The starting design is a 69-residue minibinder that rests its first two helices and their neighboring loops against an AAA+ ATPase domain-containing protein from unclassified Candidatus Dadabacteria.

Target sequence, possibly a single domain of the protein: MDRERKNILVTGLPGIGKTTLIKQLVYELSRYSPRGFYTEEIRYKGERKGFQLVSLDGRKSILAHVFIDSPYQIGKYRVDVTAFDSFLDSLSLPESEEGIIVIDEIGKMECLSVKFVRTIQELLDSKNIVIATIAHTDGGIKGKIKEREDVRLFRMNLENRDSIKGEIMEALGNLPQLSRLRTSNR

Starting binder sequence: SKEEVYAAYKKAMDEFYKIIDSTPLSKEAEDLAHKMLLTIALNEDLNEDLSKLYPEQFKEFKKLIKKQQ

This is the structural model for those sequences.
């Protein structure tokens, strides 16, 4: 039975530091040339106005903003699903055969995209090691993802915030897929 | 009963995500799928009874899927 927990997911309340942790993990894994993206806040004079996507190779695209003209509204933000889909296409994540894919975040706004919902399921089923943050809520596909037998879910909180990176790195080190990547990348 | 309504909702949602994962969608079906995904996202924030939101949207979605086959 293919029960390897190659899919490392981190959940926790907003503001607990999930994006910082993901960036730290990317730094630790830089020799494996991870691919993917993370989400950054767009701020103007200290006020959050939206969210942008930043690929690990530095490409940027909008995800959501208060001033976008879009039919997809969550709170004060309009979500640009078309721009997100184009950004996903530019990354070619499903075409990766065996590597490390980083996703920050499997969240409410990202899950508005049919393409993203397909892409994340394909990546979780693939030979890639997936390292992702996932919203703490269980609505929609997020709950189903958290329940997968091939997922190892880490719950970030104030008590483990300083130790959780080491725990994740240890879990990654035990994966046979990482050993193969170490050999192939040489 | 309330339990039966929630069970029917969960079953419908499981089917919806399975279709998205495994079935090419026409543009019409994809547009409706996006609206359904938005409805799911809004109900997370509003704590609305999702069982009341999906009978008509899910029925229409399945009709579009059957039509494209």
């Amino acid at each position: 039975m293919d029960r390897e927990r190659k899919n490392i997911l981190v959940t926790g309340l907003p503001g607990i530091g999930k994006t910082t942790l993901i960036k730290q993990l990317v730094y630790e894994l830089s020799r494996y040339s991870p691919r993917g993206f993370y989400t950054e806040e767009i701020r103007y004079k200290g006020e959050r106005k939206g969210f942008q996507l930043v690929s690990l190779d530095g490409r940027k695209s909008i995800l959501a903003h208060v001033f976008i003209d879009s039919p997809y509204q969550i709170g004060k933000y309009r979500v640009d699903v078309t721009a997100f889909d184009s950004f996903l296409d530019s990354l070619s994540l499903p075409e990766s055969e065996e590597g490390i894919i980083v996703i920050d975040e499997i969240g409410k706004m990202e899950c508005l995209s049919v393409k993203f919902v397909r892409t994340i399921q394909e990546l979780l089923d693939s030979k890639n090691i997936v390292i992702a943050t996932i919203a703490h809520t269980d609505g929609g596909i997020k709950g189903k993802i958290k329940e997968r037998e091939d997922v190892r879910l880490f719950r970030m909180n104030l008590e483990n915030r300083d130790s959780i990176k080491g725990e994740i790195m240890e879990a990654l080190g035990n994966l046979p897929q990482l050993s193969r990547l170490r050999t192939s990348n040489r | 009963s309330k339990e039966e309504v929630y069970a029917a909702y969960k079953k419908a949602m499981d089917e919806f995500y399975k279709i998205i994962d495994s079935t090419p969608l026409s543009k019409e079906a994809e547009d409706l799928a996006h609206k359904m995904l938005l409805t799911i996202a809004l109900n997370e924030d509003l704590n609305e009874d999702l069982s009341k939101l999906y009978p008509e949207q899910f029925k229409e979605f399945k009709k579009l899927i059957k039509k494209q086959q």

Binder helix 1 lies along target V117, R118, Q121, I141 and K144, while helix 2 covers target Y72, K108 and L112 to V114. The loop after helix 2 reaches target T137, G139 and K142.

All structures and effects here come from computational prediction, with nothing measured in the lab. Each trial alters the baseline, meaning the best design so far, and is compared with it.

Trial 1 makes the swap L25S in the loop between binder helices 1 and 2, where leucine grazes target V114 and R118. Predicted affinity decreases sharply, and the model cannot place the variant reliably. So light a contact hardly explains the loss, but leucine may also support the loop in a way that small, polar serine cannot.

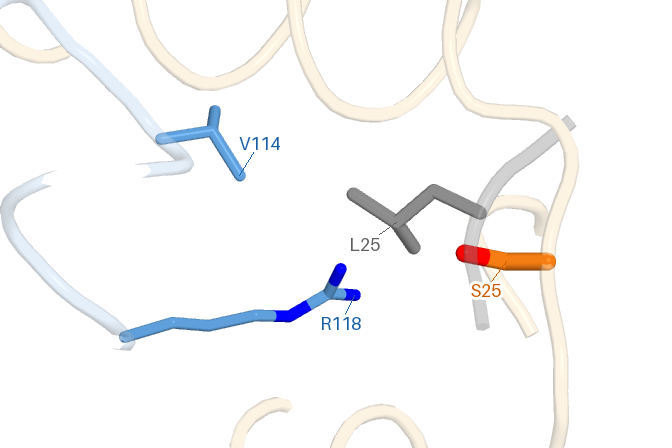
L25S overlaid on the baseline near target V114 and R118, with the old side chain gray, the new one orange and target residues blue. In every panel, a dashed line is a polar contact in that particular model; a bond that most other predictions lack is treated as absent in the text.

Trial 2 tests H34R in helix 2. The histidine sits against target Y72, S113 and V114 and hydrogen-bonds to the backbone of L112. The swap is predicted to be very damaging, leaving no dependable binding arrangement. A long, positively charged arginine probably fits poorly where the compact ring lay.

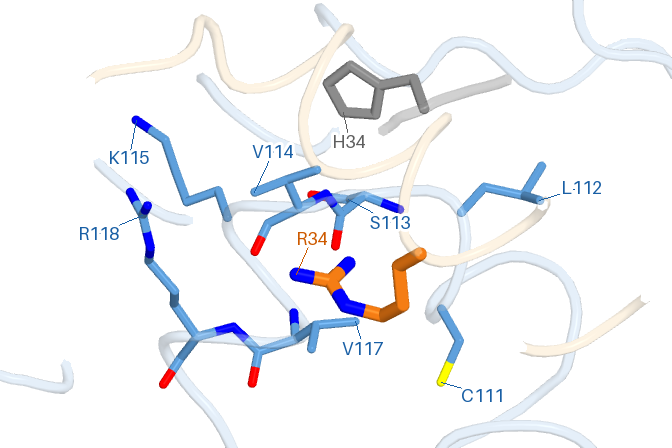
H34R overlaid on the baseline beside target L112, S113 and V114.

In trial 3, I20W replaces a helix 1 isoleucine that leans on target V117 and hydrogen-bonds through its backbone to R118. The modelled interaction gets much weaker, and the binder's position becomes uncertain. Tryptophan may be too bulky for this spot.

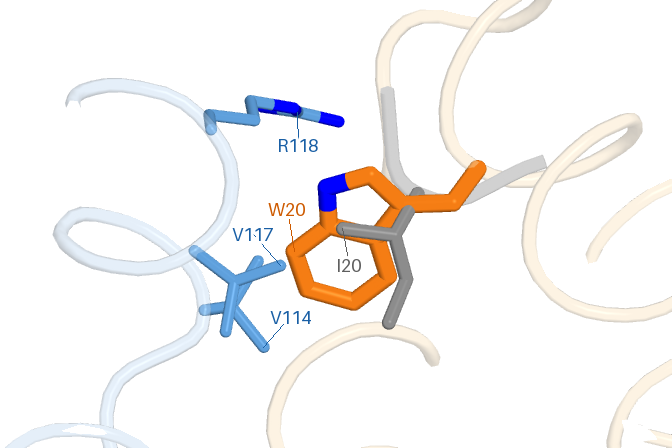
I20W overlaid on the baseline next to target V114, V117 and R118.

Trial 4 introduces L38D, at a helix 2 leucine that rests on target Y72 and L112. Predicted affinity is far lower, and no convincing complex emerges. Aspartate would remove hydrophobic contact and put a charge against nonpolar surface, a likely cause.

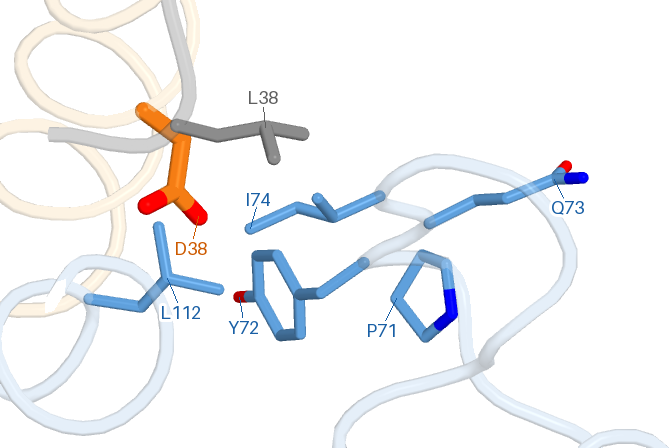
L38D overlaid on the baseline, facing target Y72, I74 and L112.

Trial 5 makes E44Y in the loop after helix 2. The glutamate forms a salt bridge with target K142, hydrogen-bonds to T137 and lies against G139. This swap is predicted to be strongly harmful, with no trustworthy placement of the binder. Neutral tyrosine cannot keep the salt bridge, and its ring may crowd the target loop.

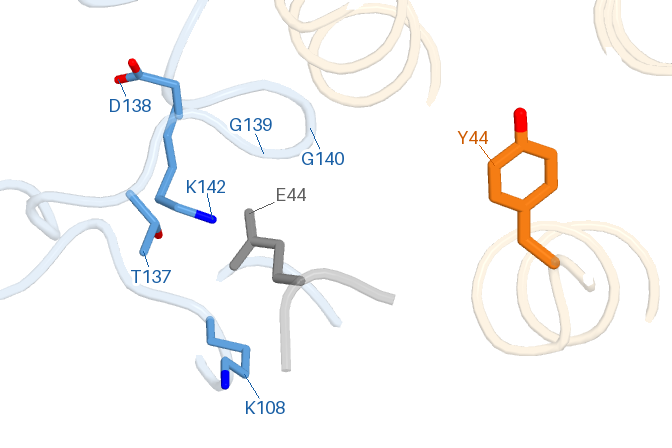
E44Y overlaid on the baseline near target T137, G139 and K142.

Trial 6 turns to helix 3 with Y54F, removing the hydroxyl from a tyrosine that has no consistent contact with the target. Predicted affinity increases, and the variant becomes the baseline. Phenylalanine also stays off the target, while elsewhere binder D21 trades its packing against target Q121 for a hydrogen bond. The effect is presumably indirect, perhaps through the binder's own packing.

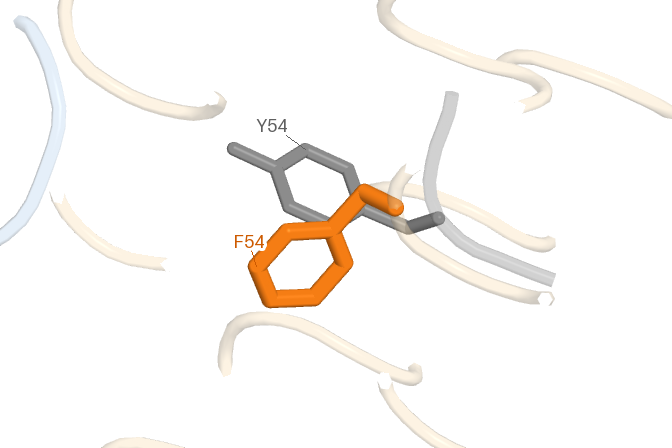
Close-up of Y54F, with no target residue near enough to draw.

Trial 7 tests L32F, at a helix 2 leucine that likewise makes no regular target contact. The modelled interaction becomes far weaker, and the binder has no well-defined position. Interface contacts offer no explanation, though the larger ring might disturb the binder's fold.

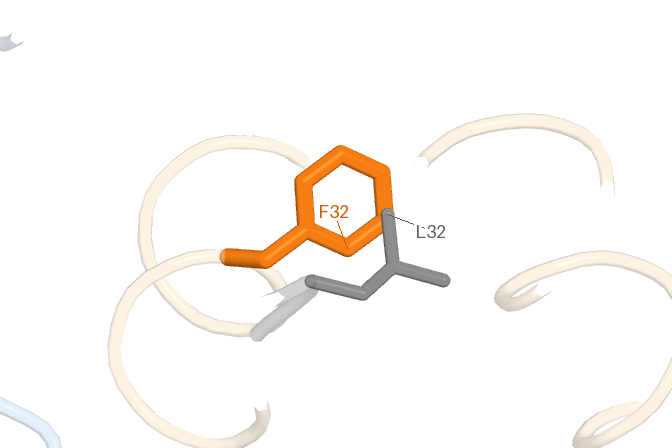
L32F overlaid on the baseline, with no target residue in drawing range.

Trial 8 combines A41Q and L42V in helix 2. Binder A41 touches target K108 and makes a backbone hydrogen bond to it, while L42 only brushes Q73. Together the swaps are predicted to be advantageous, and both are carried forward. Q41 lies against K108 and L112 and hydrogen-bonds to K142 but lacks the earlier backbone bond, and V42 still just skims Q73. Glutamine's reach and polar tip could account for the gain, but neither swap is tested alone.

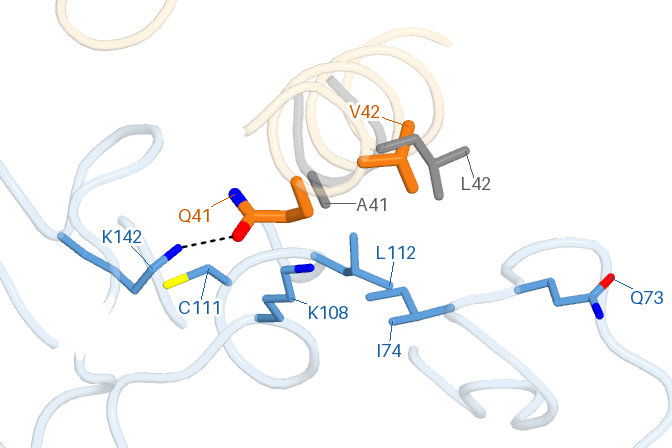
A41Q and L42V with target Q73, K108, L112 and K142.

Trial 9 makes D21L in helix 1, where the aspartate now only lightly touches target R118 and Q121. Predicted affinity is higher, so L21 joins the baseline. The leucine settles against target V117, R118 and Q121, although binder I20 loses its contact with V117. A nonpolar side chain likely suits the valine and the carbon stems of its neighbors. It also removes a negative charge that lay near target D125 in the starting design.

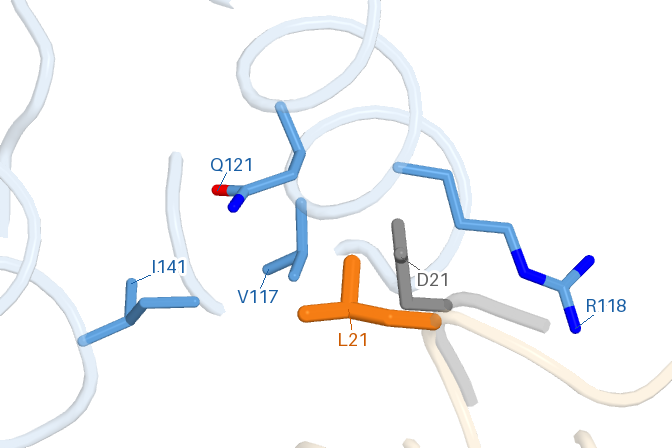
D21L beside target V117, R118 and Q121.

In trial 10, Y17R replaces a helix 1 tyrosine that covers target V117, G140 and I141 and hydrogen-bonds to the I141 backbone. Predicted affinity decreases steeply. Arginine touches I141 and K144 but gives up V117, G140 and the hydrogen bond. The site seems to favor a flat ring with a hydroxyl, and a positive charge near K144 may add to the cost.

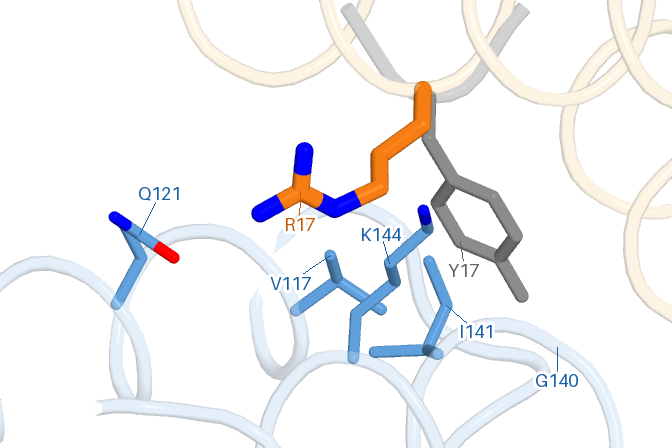
Y17R among target V117, G140, I141 and K144.

Trial 11 tries H34Q, with the histidine now contacting target Y72, V81, S113 and V114. The swap is predicted to be harmless but brings no clear gain, so histidine stays. Glutamine retains only the Y72 contact, suggesting that the others are dispensable in this baseline. The earlier loss with arginine may therefore reflect its length or charge more than the missing ring.

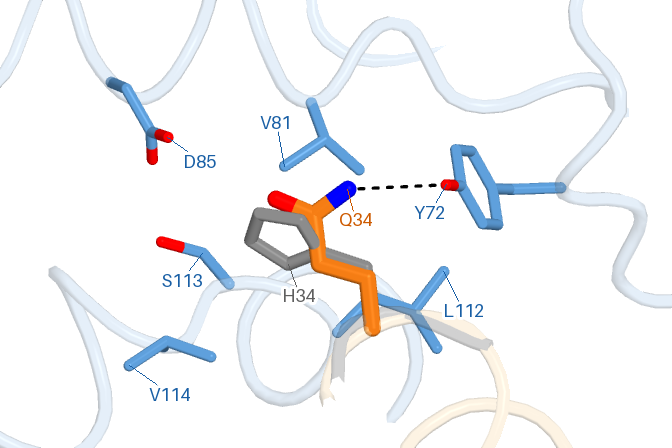
H34Q near target Y72, V81, S113 and V114.

Trial 12 makes L37V, shortening a helix 2 side chain that spans target L112 and V114. The modelled interaction gets markedly weaker. Valine reaches only L112, while binder Y17 loses its hydrogen bond to target I141 and binder H34 leaves target S113. Leucine's length appears to be needed to fill this hydrophobic patch and seat the surrounding residues.

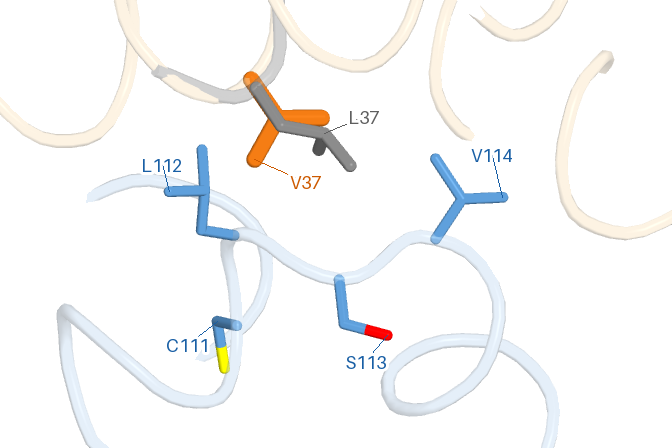
L37V facing target L112 and V114.

Trial 13 tests I20Y, at an isoleucine whose remaining link to the target is its backbone hydrogen bond to R118. The swap is predicted to be highly damaging. Tyrosine keeps that bond and adds contact with target V114 and V117, but binder Y17 comes off V117. Together with the tryptophan result, this suggests that a large ring here disrupts neighboring packing, even when it gains contacts of its own.

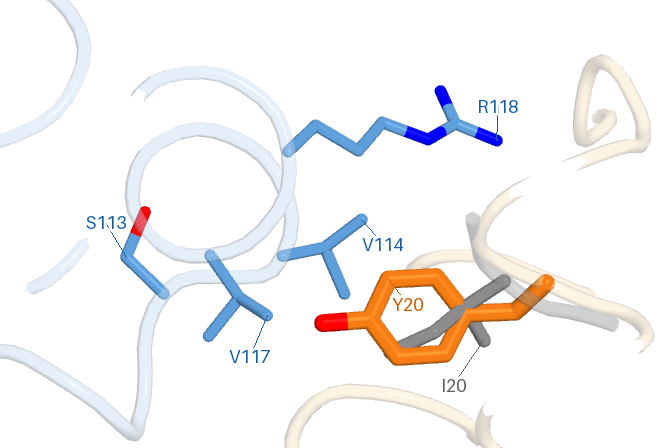
I20Y beside target V114, V117 and R118.

Trial 14 introduces A33L in helix 2, where alanine sits at the fringe of target V114. Predicted affinity is much lower. Leucine gets no better hold on V114, and the interface shifts around it. Binder M13 and Q41 pick up target G140 and C111, respectively, and binder H34 hydrogen-bonds to target Y72. However, binder Y17 and T23 lose their hydrogen bonds to target I141 and R118, and binder L21 leaves target Q121. The added bulk may push helix 1 and its loop out of place.

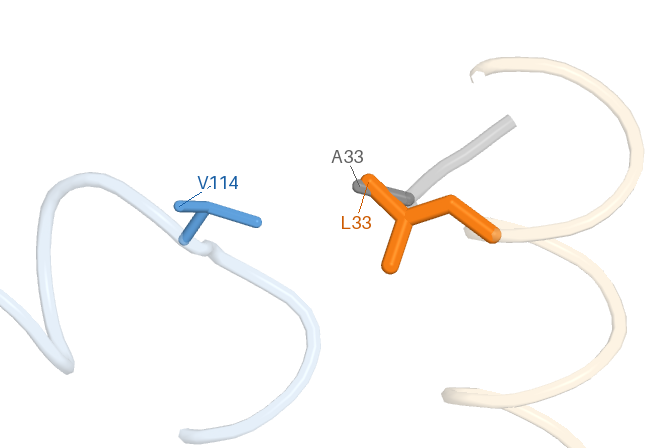
A33L next to target V114.

Trial 15 makes L37R, at the leucine lying across target L112 and V114. It is predicted to be severely harmful, and the model finds no credible way to seat the binder. Burying a charge on this patch is probably costly. Taken with valine, the result points to a need for both nonpolar character and enough reach.

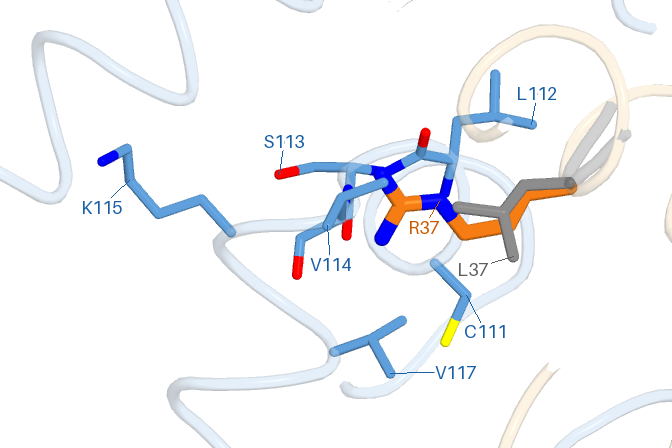
L37R overlaid on the baseline near target L112 and V114.

Trial 16 tests L25I, at the loop leucine that skims target V114 and R118. The swap is predicted to be tolerated, with essentially no change, and the baseline keeps leucine. Isoleucine makes the same light contacts. Given the result with serine, hydrophobic bulk seems to matter more here than exact shape.

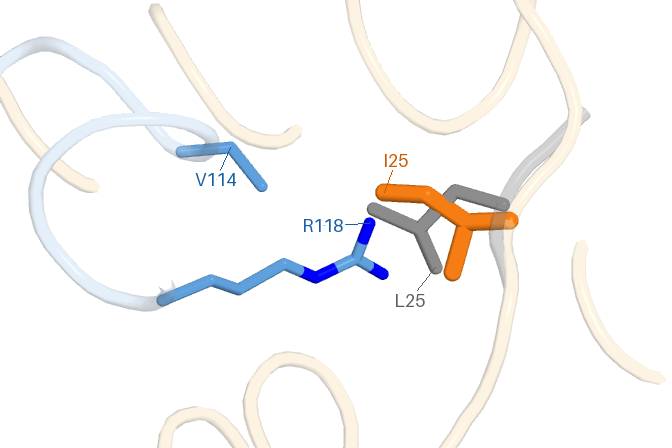
L25I near target V114 and R118.

The best design overall carries Y54F, A41Q, L42V and D21L. Its predicted affinity is far higher than that of the starting design, and its interface is modelled with confidence.

Final binder sequence: SKEEVYAAYKKAMDEFYKIILSTPLSKEAEDLAHKMLLTIQVNEDLNEDLSKLFPEQFKEFKKLIKKQQ

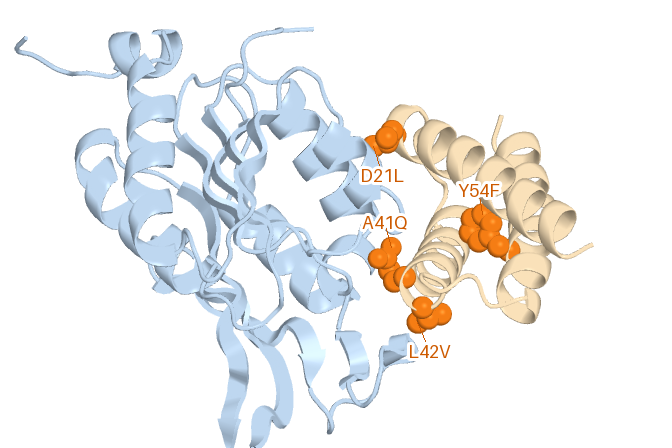
The whole final complex, with the target pale blue, the binder pale orange and side chains that differ from the start as orange spheres.

For this target, the predictions favor a hydrophobic center with polar contacts around it. Binder L37 and L38 cover target L112, V114, Y72 and I74. On helix 1, Y17 supplies a ring and a hydrogen bond at target I141, and L21 offers nonpolar surface to target V117, R118 and Q121. At the edges, binder E44 pairs with target K108 and K142, and binder Q41, introduced together with V42, hydrogen-bonds to K142. Binder D14 pairs with target K144, and the backbones of binder I20 and T23 hold target R118, though D14 and T23 are never varied.

Away from the strongest contacts, the predictions accept histidine or glutamine at binder position 34 and leucine or isoleucine at 25, and prefer phenylalanine to tyrosine at 54. They disfavor arginine at 17, 34 or 37, aspartate at 38, a shorter side chain at 37, serine at 25 and tyrosine in place of the acid at 44. They also argue against large rings at 20 or 32 and added bulk at 33, even though those side chains make little or no target contact.